The starting design was a nanobody that sat with all three of its binding loops (CDRs) against its target, a MIP18 family-like domain-containing protein.

Target: MVSETAVYEVLKGCYDPEIPINVVDLGLVYGVAVDGDAVIIDLTLTSVGCPLAGEVVAQVREAAKSLEGVSEATVNLVWSPPWMPNMASEEGKQMLSMMGVPI

Starting nanobody: QVQLVESGGGVVQPGRSLRLSCAASGFTFEYSLMGWYRQAPGKQRELVASIVGPGDITNYADSVKGRFTISRDNSKNTMYLQMNSLKPEDTAVYYCAKSEYPYRPDDFDYWGQGTQVTVSS

Computed backbone of the complex, before any changes:
């Protein structure tokens, strides 16, 4: 059985196309659920109109499917609450600050 | 698999402090929505404070703002509630709780056994 921890670890390899910080540290992963061999991920993005949204969704889905014991991965793109920089981890906030993004 | 174990409750005089701990296991602690609830005799369970990761965004009931502080130590998988300036109306059983999905419209899904806090002279 795949663990939520393993899912979060593999998602640290997935990056936002506008901000070169992984989706986990950026606070874009709103939830992970494991139901047997199926993984469900609630994901948001830093902006609603991102033209690369489909690529990020595909990247996240494929990363989750790469885990042993995962036969199915679903990514739900969600917009509520809207993402804000203070949702990032401490490492993510440090990276955002270095890029000039107000926290 | 989700386990939540509270400790740190006790009997104290008004104006004193206590720190509650919630030891957690079986889930990704740092990314979860967790909270402290309390239930006084004859009253409904009420949210005291919550914290959600990874940004450590906190929320407090109006009755405890400025007196209570929620925090967590991800390296120890432990959430805390620092309770200062305790009042008799803070007397209750305090519960640690975790939500299954932090941003979906669900109630808290997992509960600890509770720890008693009694504030009396």
């Amino acid at each position: 059985m795949v663990s939520e921890t393993a899912v979060y670890e593999v998602l640290k390899g997935c990056y936002d196309p506008e901000i070169p910080i992984n989706v986990v540290d950026l606070g874009l992963v709103y939830g992970v659920a494991v139901d047997g061999d199926a993984v469900i991920i609630d994901l948001t993005l830093t902006s609603v109109g991102c033209p690369l949204a489909g690529e990020v969704v595909a990247q996240v889905r494929e990363a989750a499917k790469s885990l042993e014991g995962v036969s199915e991965a679903t990514v739900n793109l969600v917009w509520s609450p809207p993402w804000m920089p203070n949702m990032a981890s401490e490492e993510g906030k440090q990276m955002l600050s270095m890029m000039g993004v107000p926290i | 698999q989700v386990q939540l174990v509270e400790s740190g409750g006790g009997v104290v005089q008004p104006g004193r402090s206590l720190r509650l701990s919630c030891a957690a296991s079986g889930f990704t602690f740092e990314y979860s929505l967790m909270g402290w609830y309390r239930q006084a005799p004859g009253k409904q369970r009420e949210l005291v404070a919550s914290i959600v990761g990874p940004g450590d965004i906190t929320n407090y009931a109006d009755s405890v703002k400025g007196r209570f502080t929620i925090s967590r130590d991800n390296s120890k998988n432990t959430m805390y509630l620092q309770m200062n300036s305790l009042k008799p109306e803070d007397t209750a059983v305090y519960y640690c709780a975790k939500s299954e999905y932090p941003y979906r419209p669900d109630d808290f899904d997992y509960w600890g056994q509770g720890t008693q806090v009694t504030v009396s002279s």

Residues are numbered sequentially along each chain, not by an antibody scheme. In CDR1, Thr28 hydrogen-bonded to target Glu4 and lay against Glu4, Thr5 and Tyr8, while binder Tyr31 rested on target Tyr8 and Val24. In CDR2, Pro54 met target Gly27 and Ser89, the Gly55 backbone hydrogen-bonded to target Met87 and Lys93, and Ile57 leaned on target Asn86 and Met87. In CDR3, Tyr101 touched target Ala33, and Tyr103 lay against target Tyr30 and Pro81.

Every structure and effect came from computationally predicting and assessing the interface, not from measurement. Each candidate was made from and compared with the baseline, the best design up to that point.

## R104Y

The CDR3 mutation R104Y ranked worse than the starting design. Binder Arg104 had only grazed target Asp42, and the tyrosine variant could not be placed confidently on the target. Opposite charges attract even without close contact, so the arginine may have helped at a distance.

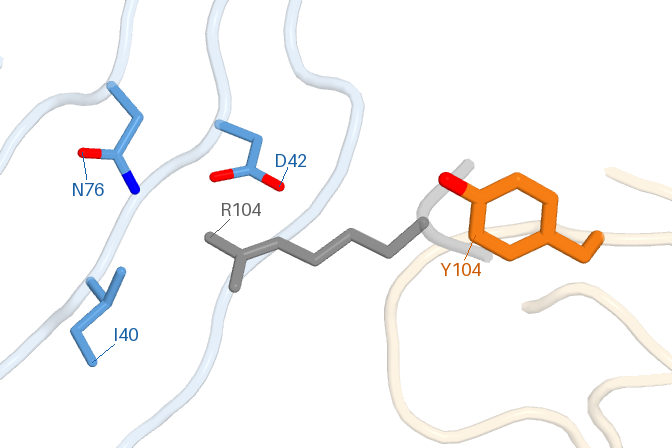
R104Y laid onto the baseline pose, with the old side chain in gray, the new one in orange and target Ile40, Asp42 and Asn76 in blue. Throughout, dashed lines are the polar contacts of just the one model drawn; the description keeps to bonds found in a majority of the models.

## R104G

With R104G, the modelled interaction got weaker, and no reliable pose emerged. Tyrosine and glycine differ greatly in size but both lack a positive charge, which suggests that charge mattered near target Asp42.

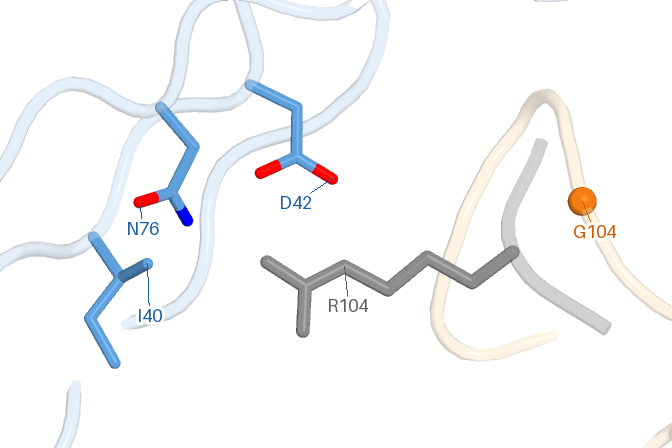
R104G on the baseline pose, beside target Ile40, Asp42 and Asn76.

## Y31F

Y31F, in CDR1, was computed to be unfavorable. Binder Tyr31 had rested on the target's helical residues Tyr8 and Val24, whereas the candidate's placement was uncertain. Phenylalanine keeps the ring and lacks only the hydroxyl, so that polar group probably contributed.

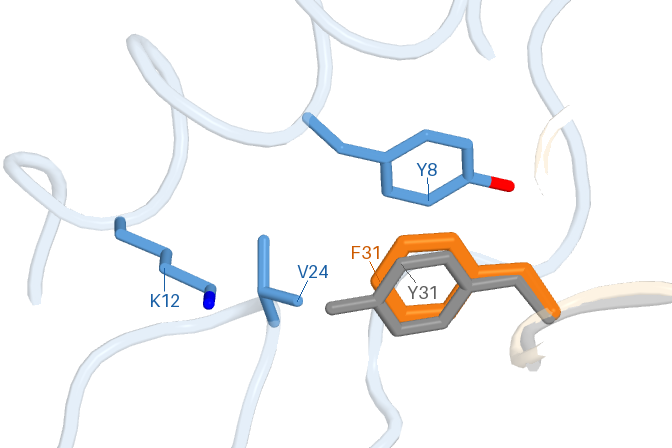
Y31F on the baseline pose, with target Tyr8, Lys12 and Val24.

## Y31I

The Y31I candidate ranked worse and gave no dependable pose. Isoleucine is hydrophobic but branches close to the backbone, and it may have been unable to reproduce the flat surface that tyrosine offered target Tyr8 and Val24.

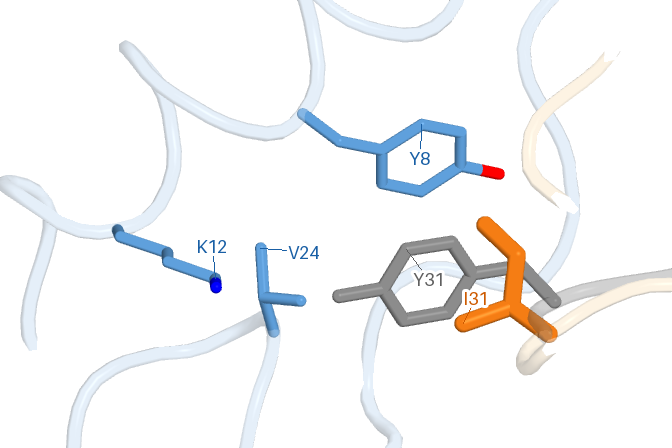
Y31I beside target Tyr8, Lys12 and Val24.

## Y31A

Y31A weakened the modelled interaction. Alanine cuts the side chain back to a methyl group, removing the ring that had met target Tyr8 and Val24. Lost packing is a plausible cause, although the new complex was too uncertain to show it.

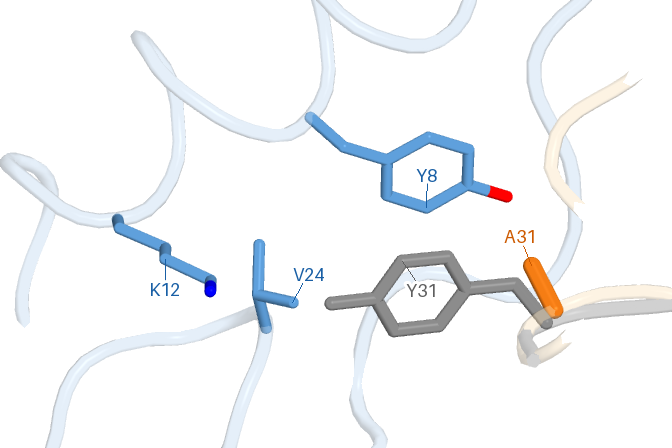
Y31A overlaid on the baseline pose, near target Tyr8, Lys12 and Val24.

## F27N

The CDR1 mutation F27N was computed to be unfavorable. Binder Phe27 had made only marginal contact with target Glu4, and the variant had no trustworthy pose, so contacts explain little here. An aromatic residue at this position often supports the fold of CDR1, a role that small, polar asparagine might fill poorly.

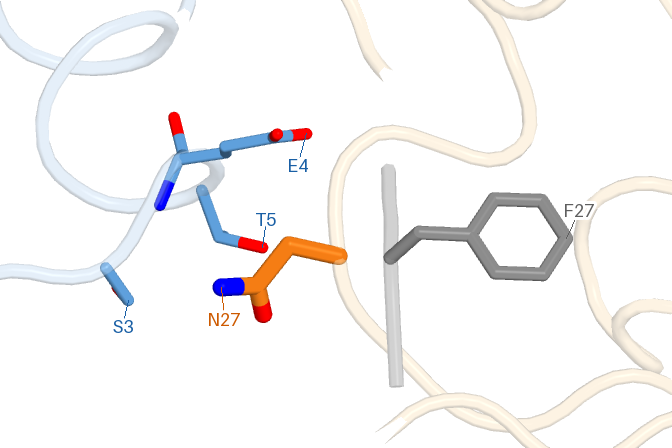
F27N on the baseline pose, with target Ser3, Glu4 and Thr5.

## Y103Q

In CDR3, Y103Q ranked worse than the baseline. Binder Tyr103 had lain against target Tyr30 and Pro81, while the glutamine variant was not confidently docked. Aromatic rings pack well against both tyrosine and proline, and a flexible amide was probably a poor substitute.

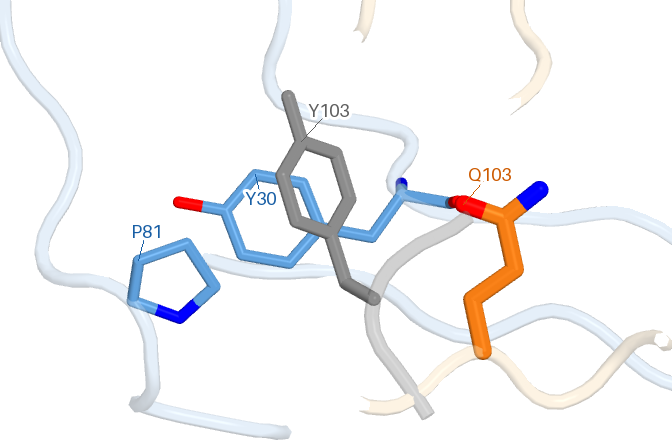
Y103Q beside target Tyr30 and Pro81.

## Y103H

The modelled interaction got weaker with Y103H, and the pose was left in doubt. Histidine is aromatic, but its ring is smaller and more polar, which suggests that target Tyr30 and Pro81 favored a broader nonpolar face.

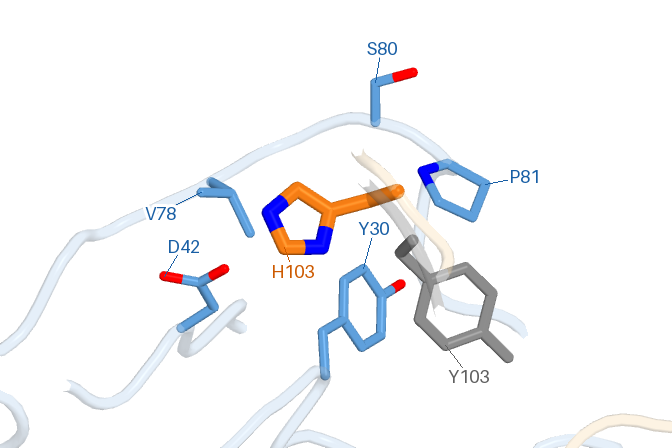
Y103H among target Tyr30, Asp42, Val78, Ser80 and Pro81.

## G55D

G55D, in CDR2, was computed to be unfavorable. The backbone of binder Gly55 had hydrogen-bonded to the target's Met87 backbone and to Lys93; the variant's contacts could not be assigned. Glycine permits close approach and unusual backbone angles, either of which aspartate may have prevented.

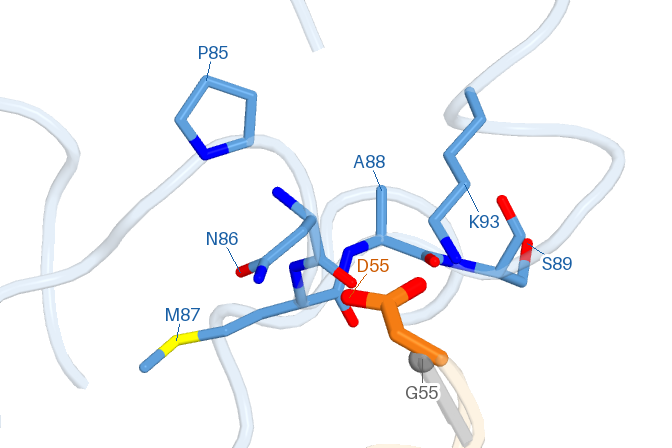
G55D on the baseline pose, near target Asn86, Met87, Ser89 and Lys93.

## Y31L

Y31L ranked worse, with no reliable placement against target Tyr8 and Val24. Phenylalanine, isoleucine, alanine and leucine had now all fallen short at binder position 31. Hydrophobicity alone seemed insufficient, and all of them lacked tyrosine's hydroxyl.

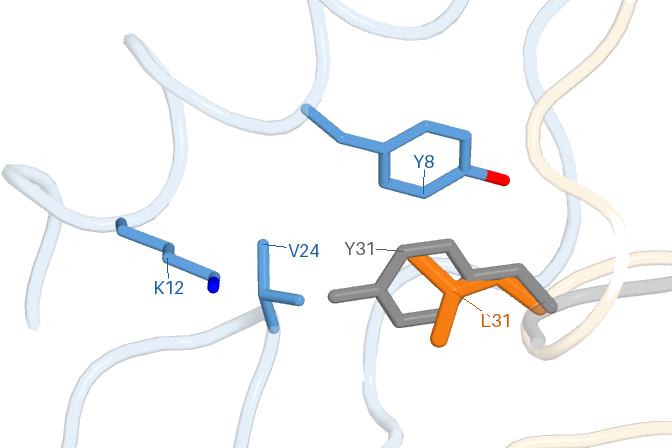
Y31L beside target Tyr8, Lys12 and Val24.

## P54Q

The CDR2 mutation P54Q made the modelled interaction weaker, so the starting design remained the baseline. Binder Pro54 had nestled against the target's loop residues Gly27 and Ser89, but the candidate's pose was unresolved. Proline restricts the backbone and may have held this turn in a suitable shape.

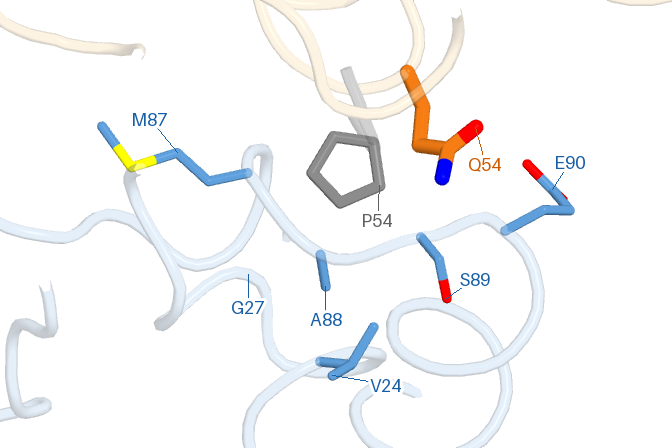
P54Q with target Val24, Gly27, Met87 and Ser89.

## D56G

D56G ranked far better and became the baseline. Neither aspartate nor glycine at binder position 56 made steady contact with the target, and binder Pro54 even lost its contact with target Gly27, so the contacts do not explain the gain. Glycine may have relaxed the CDR2 turn, or removing a negative charge may have eased repulsion from this acidic target.

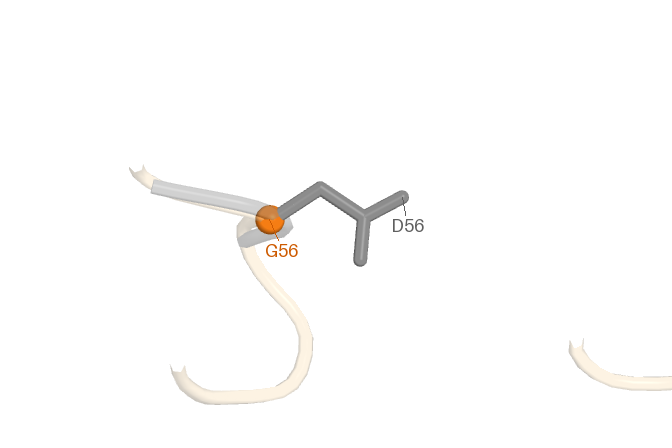
D56G, with no target residue near enough to be drawn.

## Y103R

Added to D56G, Y103R was computed to be strongly unfavorable. Where tyrosine had met target Tyr30 and Pro81, no dependable arrangement was found for arginine. As with glutamine and histidine, a more polar side chain seemed ill suited to this patch.

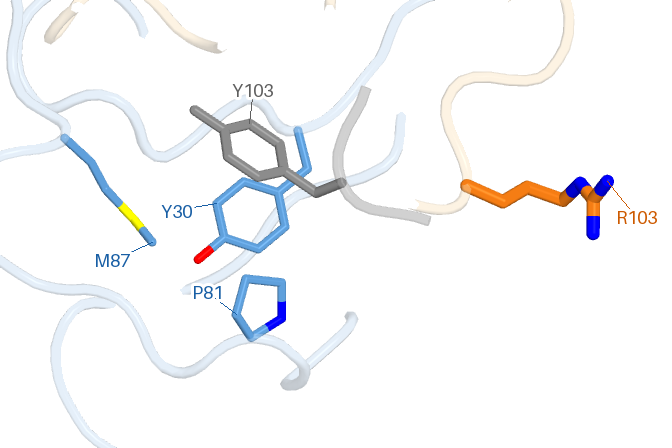
Y103R on the baseline pose, with target Tyr30, Pro81 and Met87.

## Y31F on the D56G background

With D56G in place, Y31F made the modelled interaction much weaker. The candidate retained a ring that could have met target Tyr8 and Val24, yet again it could not be positioned with confidence. The change in CDR2 had apparently not made the hydroxyl dispensable.

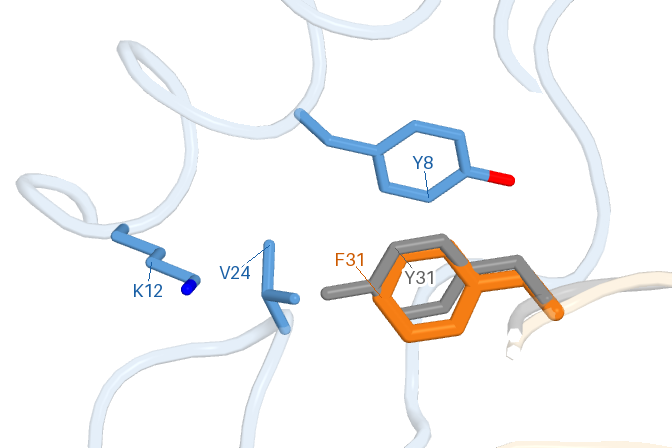
Y31F on the D56G pose, beside target Tyr8, Lys12 and Val24.

## G55D on the D56G background

G55D ranked far worse than the D56G baseline. Binder Gly55 had still been hydrogen-bonded to target Met87 and Lys93, and the variant's pose was again uncertain. A glycine next door did not compensate, suggesting that the need for glycine was specific to position 55.

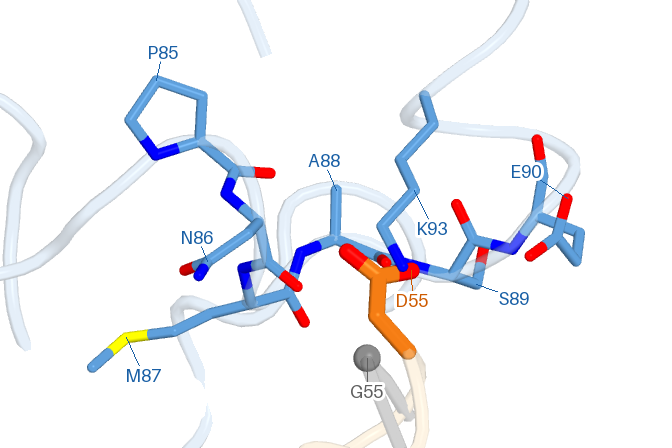
G55D on the D56G pose, near target Asn86, Met87, Glu90 and Lys93.

## T28A

The CDR1 mutation T28A was computed to be strongly favorable and joined D56G in the baseline. Binder Thr28 had hydrogen-bonded to target Glu4 and lain against Glu4 and Tyr8. Alanine kept that packing and bonded to Glu4 through its backbone. The smaller side chain may have let the loop settle more comfortably against the target helix, though such similar contacts hardly account for so large a gain.

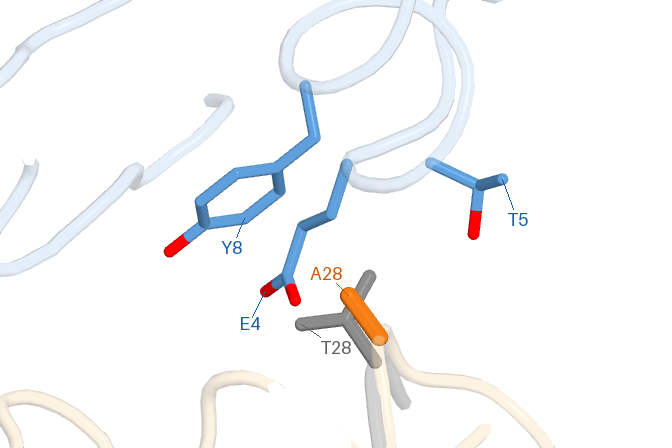
T28A beside target Glu4, Thr5 and Tyr8.

## P102L

With P102L, in CDR3, the modelled interaction got stronger, and the mutation was carried forward. Binder Pro102 had only brushed target Tyr30 and Gly31. Leucine packed against Tyr30 and formed a backbone-to-backbone hydrogen bond with it. Proline lacks a backbone NH and constrains the chain, so replacing it probably helped CDR3 pair with this target strand.

Contacts also appeared elsewhere. Binder Glu100 made a backbone-to-backbone hydrogen bond with target Val32, binder Lys98 formed a salt bridge with target Glu4, and binder Tyr31 hydrogen-bonded to target Lys12.

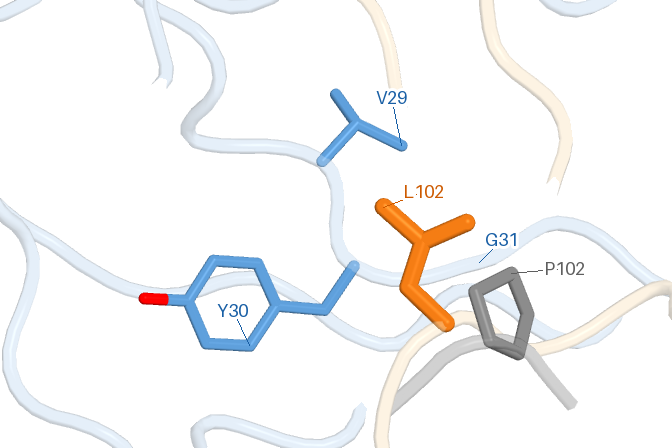
P102L alongside target Val29, Tyr30 and Gly31.

## Y103W

Y103W ranked about the same as the baseline and was not kept. Tryptophan preserved the contacts with target Tyr30 and Pro81 and also reached Met87. A large aromatic ring seemed to satisfy this site, and the extra contact brought no clear predicted benefit.

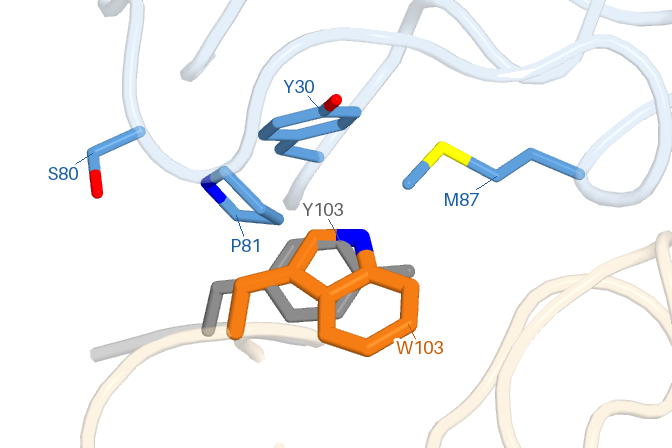
Y103W with target Tyr30, Ser80, Pro81 and Met87.

## The resulting design and the target's preferences

The best design overall was T28A/D56G/P102L, which ranked far better than the start and had a confidently predicted interface.

Final nanobody: QVQLVESGGGVVQPGRSLRLSCAASGFAFEYSLMGWYRQAPGKQRELVASIVGPGGITNYADSVKGRFTISRDNSKNTMYLQMNSLKPEDTAVYYCAKSEYLYRPDDFDYWGQGTQVTVSS

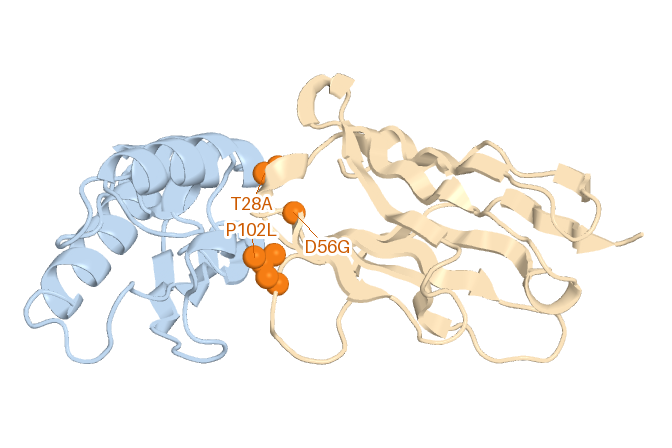
The whole final complex, with the target in pale blue, the binder in pale orange and the side chains that differ from the start as orange spheres.

Against the target's helices, the predictions favored a small alanine at binder position 28, its backbone bonded to target Glu4, and tyrosine at 31, offering a ring to target Tyr8 and Val24 and a hydrogen bond to Lys12. Every nonpolar replacement tried at 31 ranked worse, as did asparagine in place of binder Phe27.

At the target loop around Met87, they favored a compact CDR2: proline at 54, glycine at 55 for backbone hydrogen bonding, and glycine over aspartate at 56, despite its lack of steady contact. Binder Ile57 supplied packing there but was never varied.

Along the target strand from Tyr30 to Ala33, they favored backbone pairing through binder positions 100 and 102, with leucine preferred to proline at 102 and the untested Tyr101 packing between them. Position 103 suited tyrosine or tryptophan, while glutamine, histidine and arginine were disfavored.

Positive binder residues complemented the target's acidic ones in the final model, where Lys98 formed a salt bridge with target Glu4 and Arg104 with target Asp42. Binder Glu30 remained near the like-charged target Glu91, a possible repulsion that went untested. Overall, the predictions favored keeping Arg104 and the two large aromatic contacts, and avoiding bulk or proline where the binder's backbone might otherwise be kept from meeting the target.